# Design review: a minibinder for a GntR family regulator

The target is a regulatory GntR family protein from Micromonosporaceae, possibly a single domain of it. The site spans helical surface and nearby loops, including the segment at the amino terminus.

Target sequence: MPRQPVYEQVIDDVIRSIQSGTLQPGDKLPSIAELGEQYRASATPIRLALRILDERGWIEVHQGKGSFVAAEPPA

Starting binder, 86 residues: SRDEIITTFIIIIREFLGASDAELARYRRQFRTKYDEDLGLLKQALDRHIENAKSKISDPEEYAEFRAGLEHQLAEAERERAAAAQ

All structures and binding effects here were computed, and none was measured experimentally.

In the starting model, binder helix 1 lay against the target's Thr44, Arg47, Leu48, Arg51, Ile52, Glu55 and Arg56. Helix 4 met the target's Pro5 through Glu8, along with Ser42, Thr44 and Pro45. Each mutant was made from, and compared with, the best design so far, called the template.

## Glutamate 15 to arginine and glutamate 62 to tyrosine

This double mutant was predicted to bind far less tightly than the template. The binder's Glu15 had formed salt bridges with target Arg47 and Arg51, and its Glu62 had hydrogen-bonded to target Ser42 and Thr44. The mutant could not be placed reliably on the target. Repulsion between arginines is a plausible cause, but neither change was tested alone.

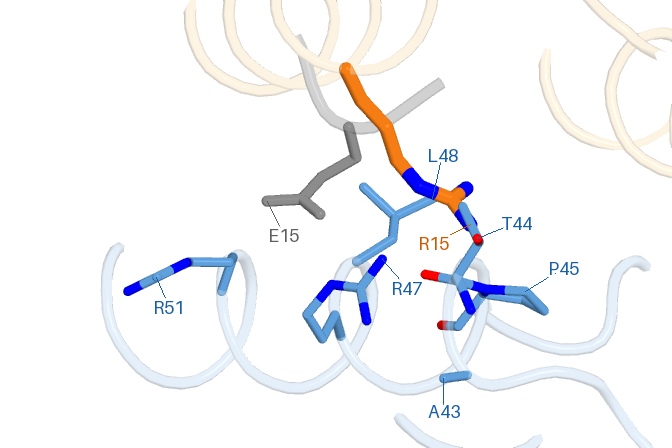
Glutamate 15 to arginine, overlaid on the template's pose, with the old side chain gray, the new one orange and target residues, including Arg47 and Arg51, blue. Only one of the repeated predictions is pictured each time, with dashes for its possible hydrogen bonds; only those that persist from model to model count as bonds in the text.

## Arginine 14 to aspartate

The computed effect of this change was strongly favorable. The binder's Arg14 had made no lasting contact, whereas Asp14 formed a salt bridge with target Arg51. Binder Glu15 also came to rest against target Arg47, while binder His72 lost its hydrogen bond to target Glu8. An acid probably suited this basic patch much better than another positive charge. This mutant became the template.

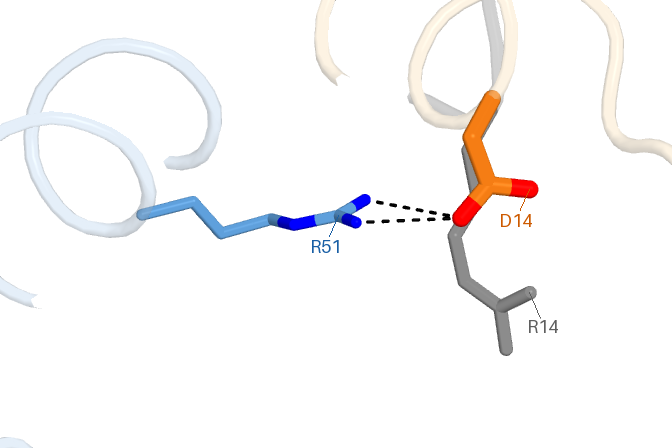
Arginine 14 to aspartate, beside target Arg51.

## Aspartate 14 to glycine

With glycine here, the modelled binder held the target far less firmly. The salt bridge to target Arg51 disappeared and nothing replaced it, which supports a role for the carboxylate. Glycine may also have destabilized the helix. Aspartate stayed.

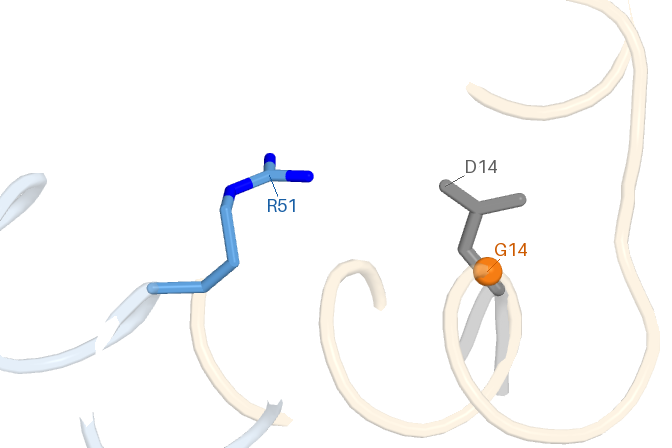
Aspartate 14 to glycine, with target Arg51.

## Glutamate 65 to histidine

Histidine 65 gave a binder predicted to be on par with the template. The glutamate had touched target Pro5, Val6 and Pro45 and hydrogen-bonded to the backbone of Val6 and Tyr7. Histidine kept only the Val6 and Pro45 contacts, suggesting that those hydrogen bonds added little net benefit. The change was not kept.

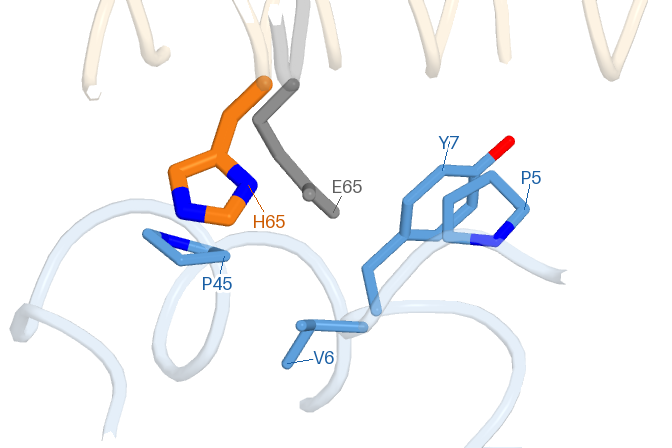
Glutamate 65 to histidine, among target Pro5, Val6, Tyr7 and Pro45.

## Histidine 72 to tryptophan

The tryptophan mutant was expected to associate more readily than the template. Histidine had rested on target Pro5 and Glu8, and the larger ring kept both while reaching Arg3 and Gln4. Broader coverage of the amino-terminal segment probably explained the gain. Trp72 joined the template.

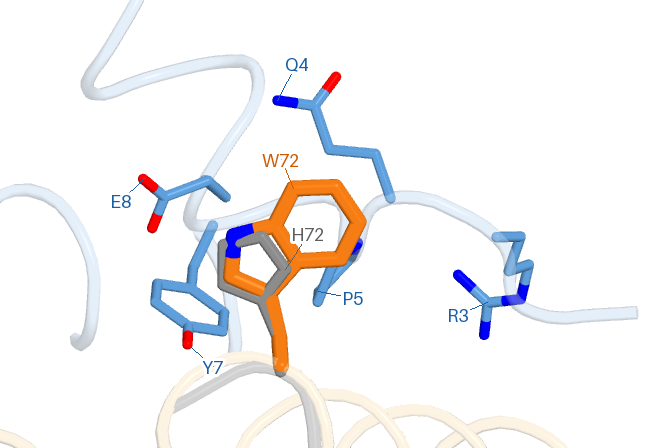
Histidine 72 to tryptophan, with target Arg3, Gln4, Pro5 and Glu8.

## Glutamate 62 to methionine

The complex with this mutant was predicted to be less tight. Methionine lay against target Thr44 but lost the glutamate's hydrogen bonds to Ser42 and Thr44. These hydroxyl-bearing residues appeared to prefer a polar partner, and the template stood.

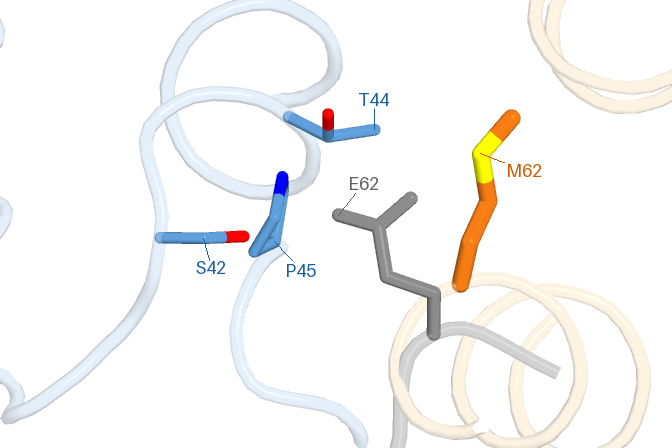
Glutamate 62 to methionine, near target Ser42 and Thr44.

## Isoleucine 11 to leucine

This change was computed to favor binding. Isoleucine had contacted target Leu48, Arg51, Ile52 and Glu55, while leucine touched only Arg51 and Ile52. Binder Glu15 gained a contact with target Thr44. The contacts do not readily explain the improvement, though leucine's greater preference for helices may have helped. Leu11 was carried forward.

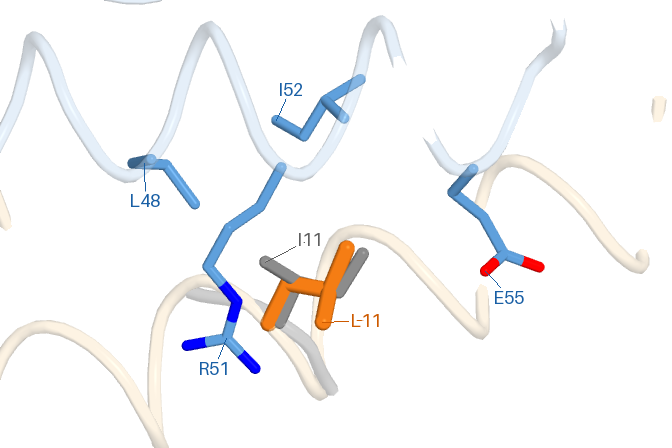
Isoleucine 11 to leucine, with target Leu48, Arg51, Ile52 and Glu55.

## Glycine 69 to glutamate

With glutamate 69, the binder's predicted hold was far weaker. Glycine had made a backbone hydrogen bond to target Tyr7, whereas the new side chain pressed against Pro5 and Tyr7. Binder Ile12 lost touch with that tyrosine, and binder Glu65 lost both its contact with target Pro5 and its bond to the Tyr7 backbone. A long, charged group probably fitted poorly in this close approach, and glycine was retained.

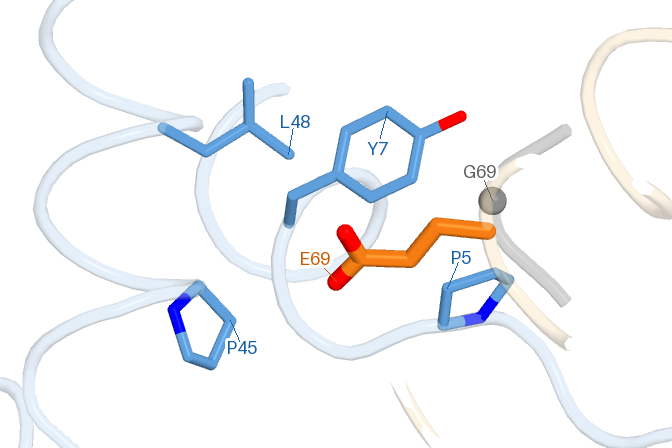
Glycine 69 to glutamate, beside target Pro5 and Tyr7.

## Tyrosine 27 to leucine

Leucine 27 left the binder about level with the template in predicted binding. Neither residue at this helix 2 position made a persistent contact with the target, consistent with the neutral result. The template was unchanged.

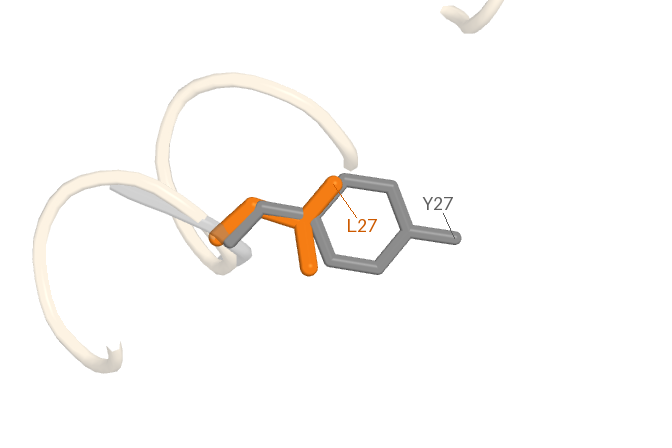
Tyrosine 27 to leucine, with no target residue close enough to show.

## Glutamate 71 to asparagine

This mutant was expected to associate about as readily as the template. The glutamate, on helix 4, had only grazed target Pro2, and asparagine found no regular partner. There was apparently little to lose, and the change was not adopted.

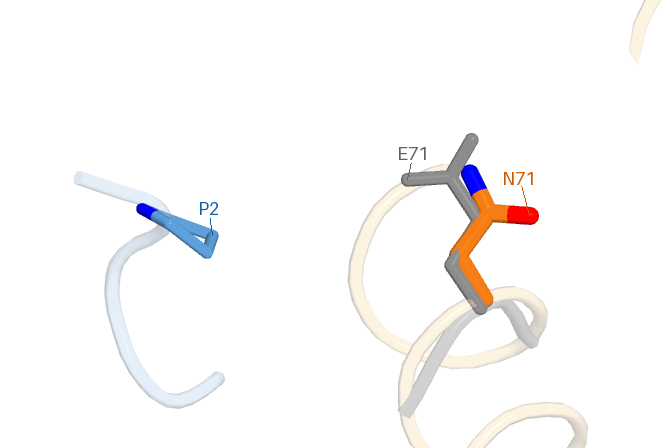
Glutamate 71 to asparagine, near target Pro2.

## Leucine 11 to phenylalanine and alanine 68 to valine

The double mutant was predicted to bind less tightly than the template. Phenylalanine contacted target Thr44, Arg47 and Leu48 in place of Arg51 and Ile52, and valine met target Arg3 in place of Pro5. Binder Thr8 lost its contact with target Ile52 and its hydrogen bond to Arg56. Binder Glu4 now touched target Ile52 and formed a salt bridge with Arg56, but approached the like-charged Glu8. This suggests that helix 1 shifted, although neither change can be blamed alone. Both were dropped.

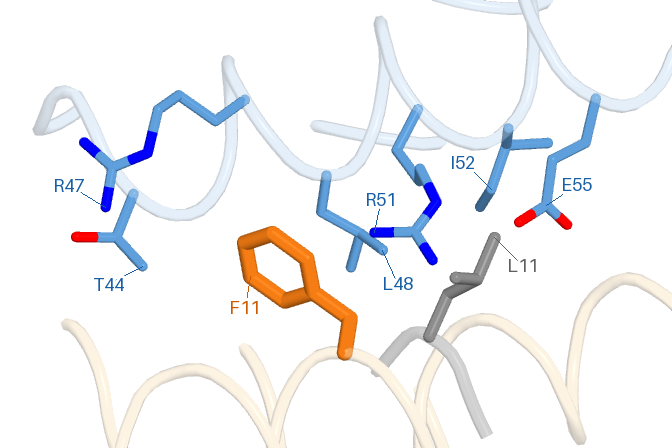
Leucine 11 to phenylalanine, with target Thr44, Arg47, Leu48, Arg51 and Ile52.

## Phenylalanine 9 to isoleucine and glutamate 62 to aspartate

Together these changes had a favorable computed effect. Binder position 9 had no stable target contact before or after. The shorter Asp62 kept the hydrogen bond to target Ser42 but let go of Thr44. Binder Phe16 gained target Pro45, while binder Glu4 and Glu15 lost their packing against target Arg56 and Thr44, respectively. The contacts do not show which change helped, and both entered the template.

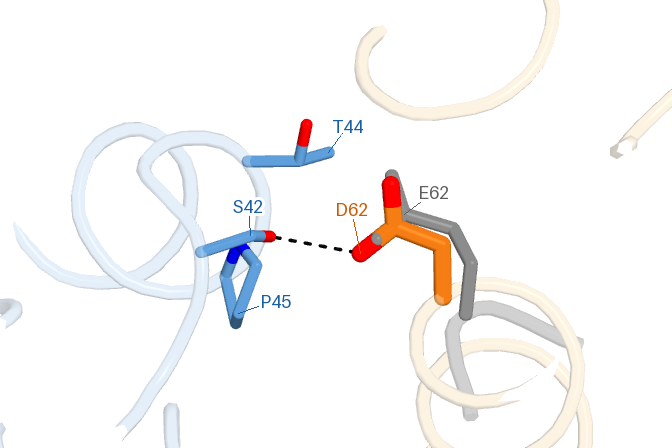
Glutamate 62 to aspartate, with target Ser42, Thr44 and Pro45.

## Glutamate 65 to arginine

With arginine 65, the modelled binder held the target much less firmly. In this template the glutamate formed a salt bridge with target Arg3. Arginine lost that bridge, the Pro5 contact and the bond to the Val6 backbone. It still touched target Val6 and Pro45, and reached Ala41 and the backbone of Arg40. Binder Ala68 also lost target Pro5. Since the mostly uncharged histidine had been tolerated, arginine's length or its positive charge near target Arg3 was the likelier problem. Glutamate stayed.

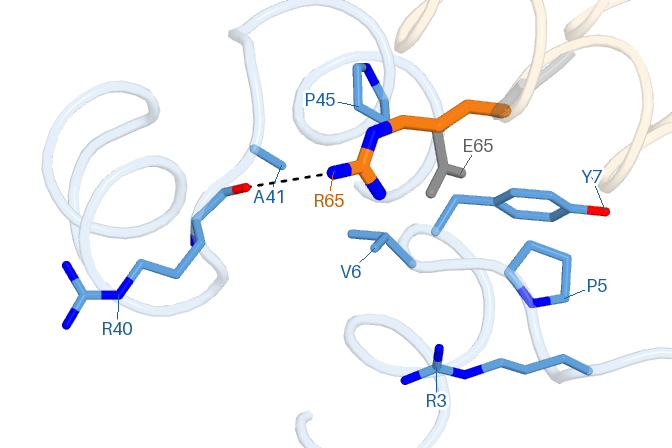
Glutamate 65 to arginine, with target Arg3, Val6, Arg40, Ala41 and Pro45.

## Glycine 69 to alanine

The alanine mutant was predicted to be roughly as good a binder as the template. Packing against target Tyr7 replaced the backbone hydrogen bond, and binder Ile12 lost its contact with that ring. The position seemed to accept a methyl group much more easily than a glutamate, but the change was not kept.

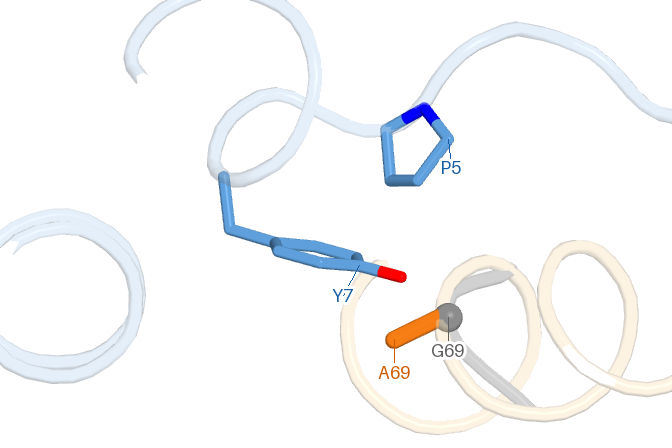
Glycine 69 to alanine, beside target Pro5 and Tyr7.

## Leucine 11 to phenylalanine and glutamate 65 to valine

This mutant was expected to associate about as well as the template. This time phenylalanine stayed on target Arg51 and Ile52 and added Glu55. Valine touched target Val6 and Tyr7, giving up the glutamate's polar bonds and proline contacts. Binder Glu15 and Trp72 gained packing against target Arg51 and Pro2, respectively, while binder Gln73 lost its hydrogen bond to target Tyr7. Gains and losses may have cancelled, and neither change was adopted.

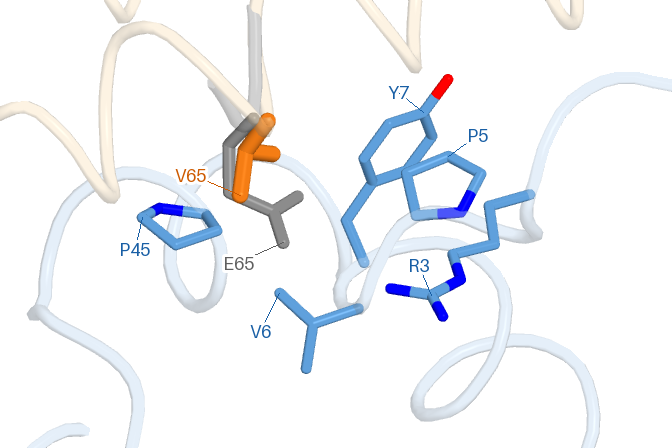
Glutamate 65 to valine, with target Arg3, Val6 and Tyr7.

## Tryptophan 72 to glutamine

The predicted complex was less tight with glutamine 72. It touched only target Glu8, leaving Arg3, Gln4 and Pro5. This strengthened the case for a broad ring here, and tryptophan remained.

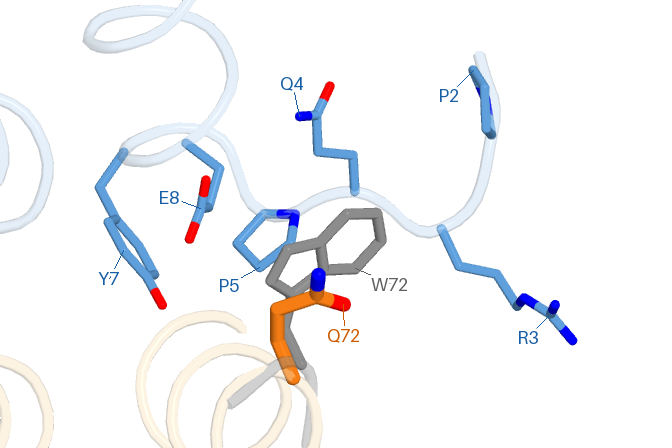
Tryptophan 72 to glutamine, with target Arg3, Gln4, Pro5 and Glu8.

## Aspartate 62 to proline and glycine 69 to glutamate

The computed effect of this pair was strongly unfavorable. The original residues had hydrogen-bonded to target Ser42 and Tyr7, respectively, but the mutant's placement was too uncertain to assign contacts. Glutamate 69 had already fared badly alone and may have been enough, so proline's contribution is unknown. Neither was kept.

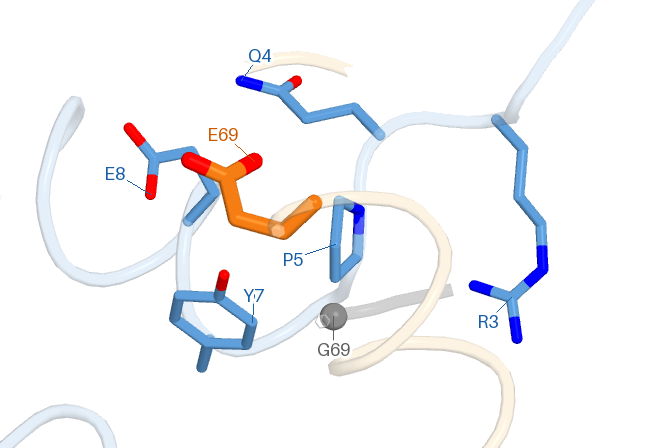
Glycine 69 to glutamate, overlaid on the template's pose, near target Pro5 and Tyr7.

## The final design and what the target favors

The best design overall combined phenylalanine 9 to isoleucine, isoleucine 11 to leucine, arginine 14 to aspartate, glutamate 62 to aspartate and histidine 72 to tryptophan. It was predicted to bind far better than the start, with a confidently modelled interface.

Final sequence: SRDEIITTIILIIDEFLGASDAELARYRRQFRTKYDEDLGLLKQALDRHIENAKSKISDPEDYAEFRAGLEWQLAEAERERAAAAQ

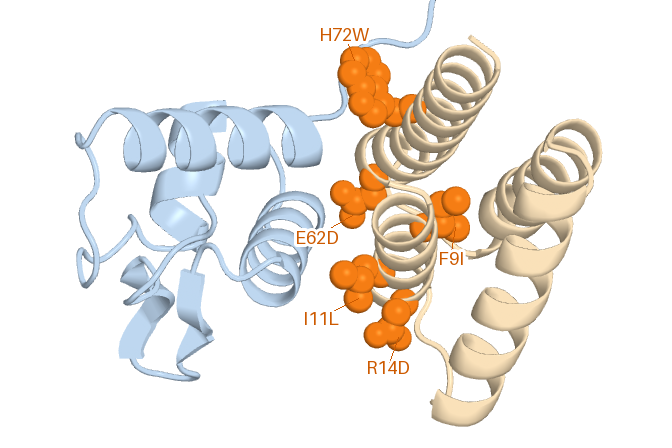
The final complex, with the target pale blue, the binder pale orange and side chains that differ from the start as orange spheres.

On binder helix 1, the predictions favor acids facing the target's arginines: Asp14 against Arg51 and, less directly tested, Glu15 against Arg47 and Arg51. Beside them, the binder's hydrophobic Leu11, Ile12 and Phe16 covered target Ile52, Leu48 and Pro45, with leucine preferred to isoleucine at position 11.

On helix 4, they favor a large aromatic at position 72 across the target's amino-terminal segment, glycine or alanine at 69 beside target Tyr7, and a hydrogen-bonding acid at 62 near target Ser42. Binder position 65 was more permissive, and the changes tried at 27 and 71 made little difference. The predictions argue against arginine at 14 or 65, glycine at 14, methionine at 62, glutamate at 69 and smaller side chains at 72.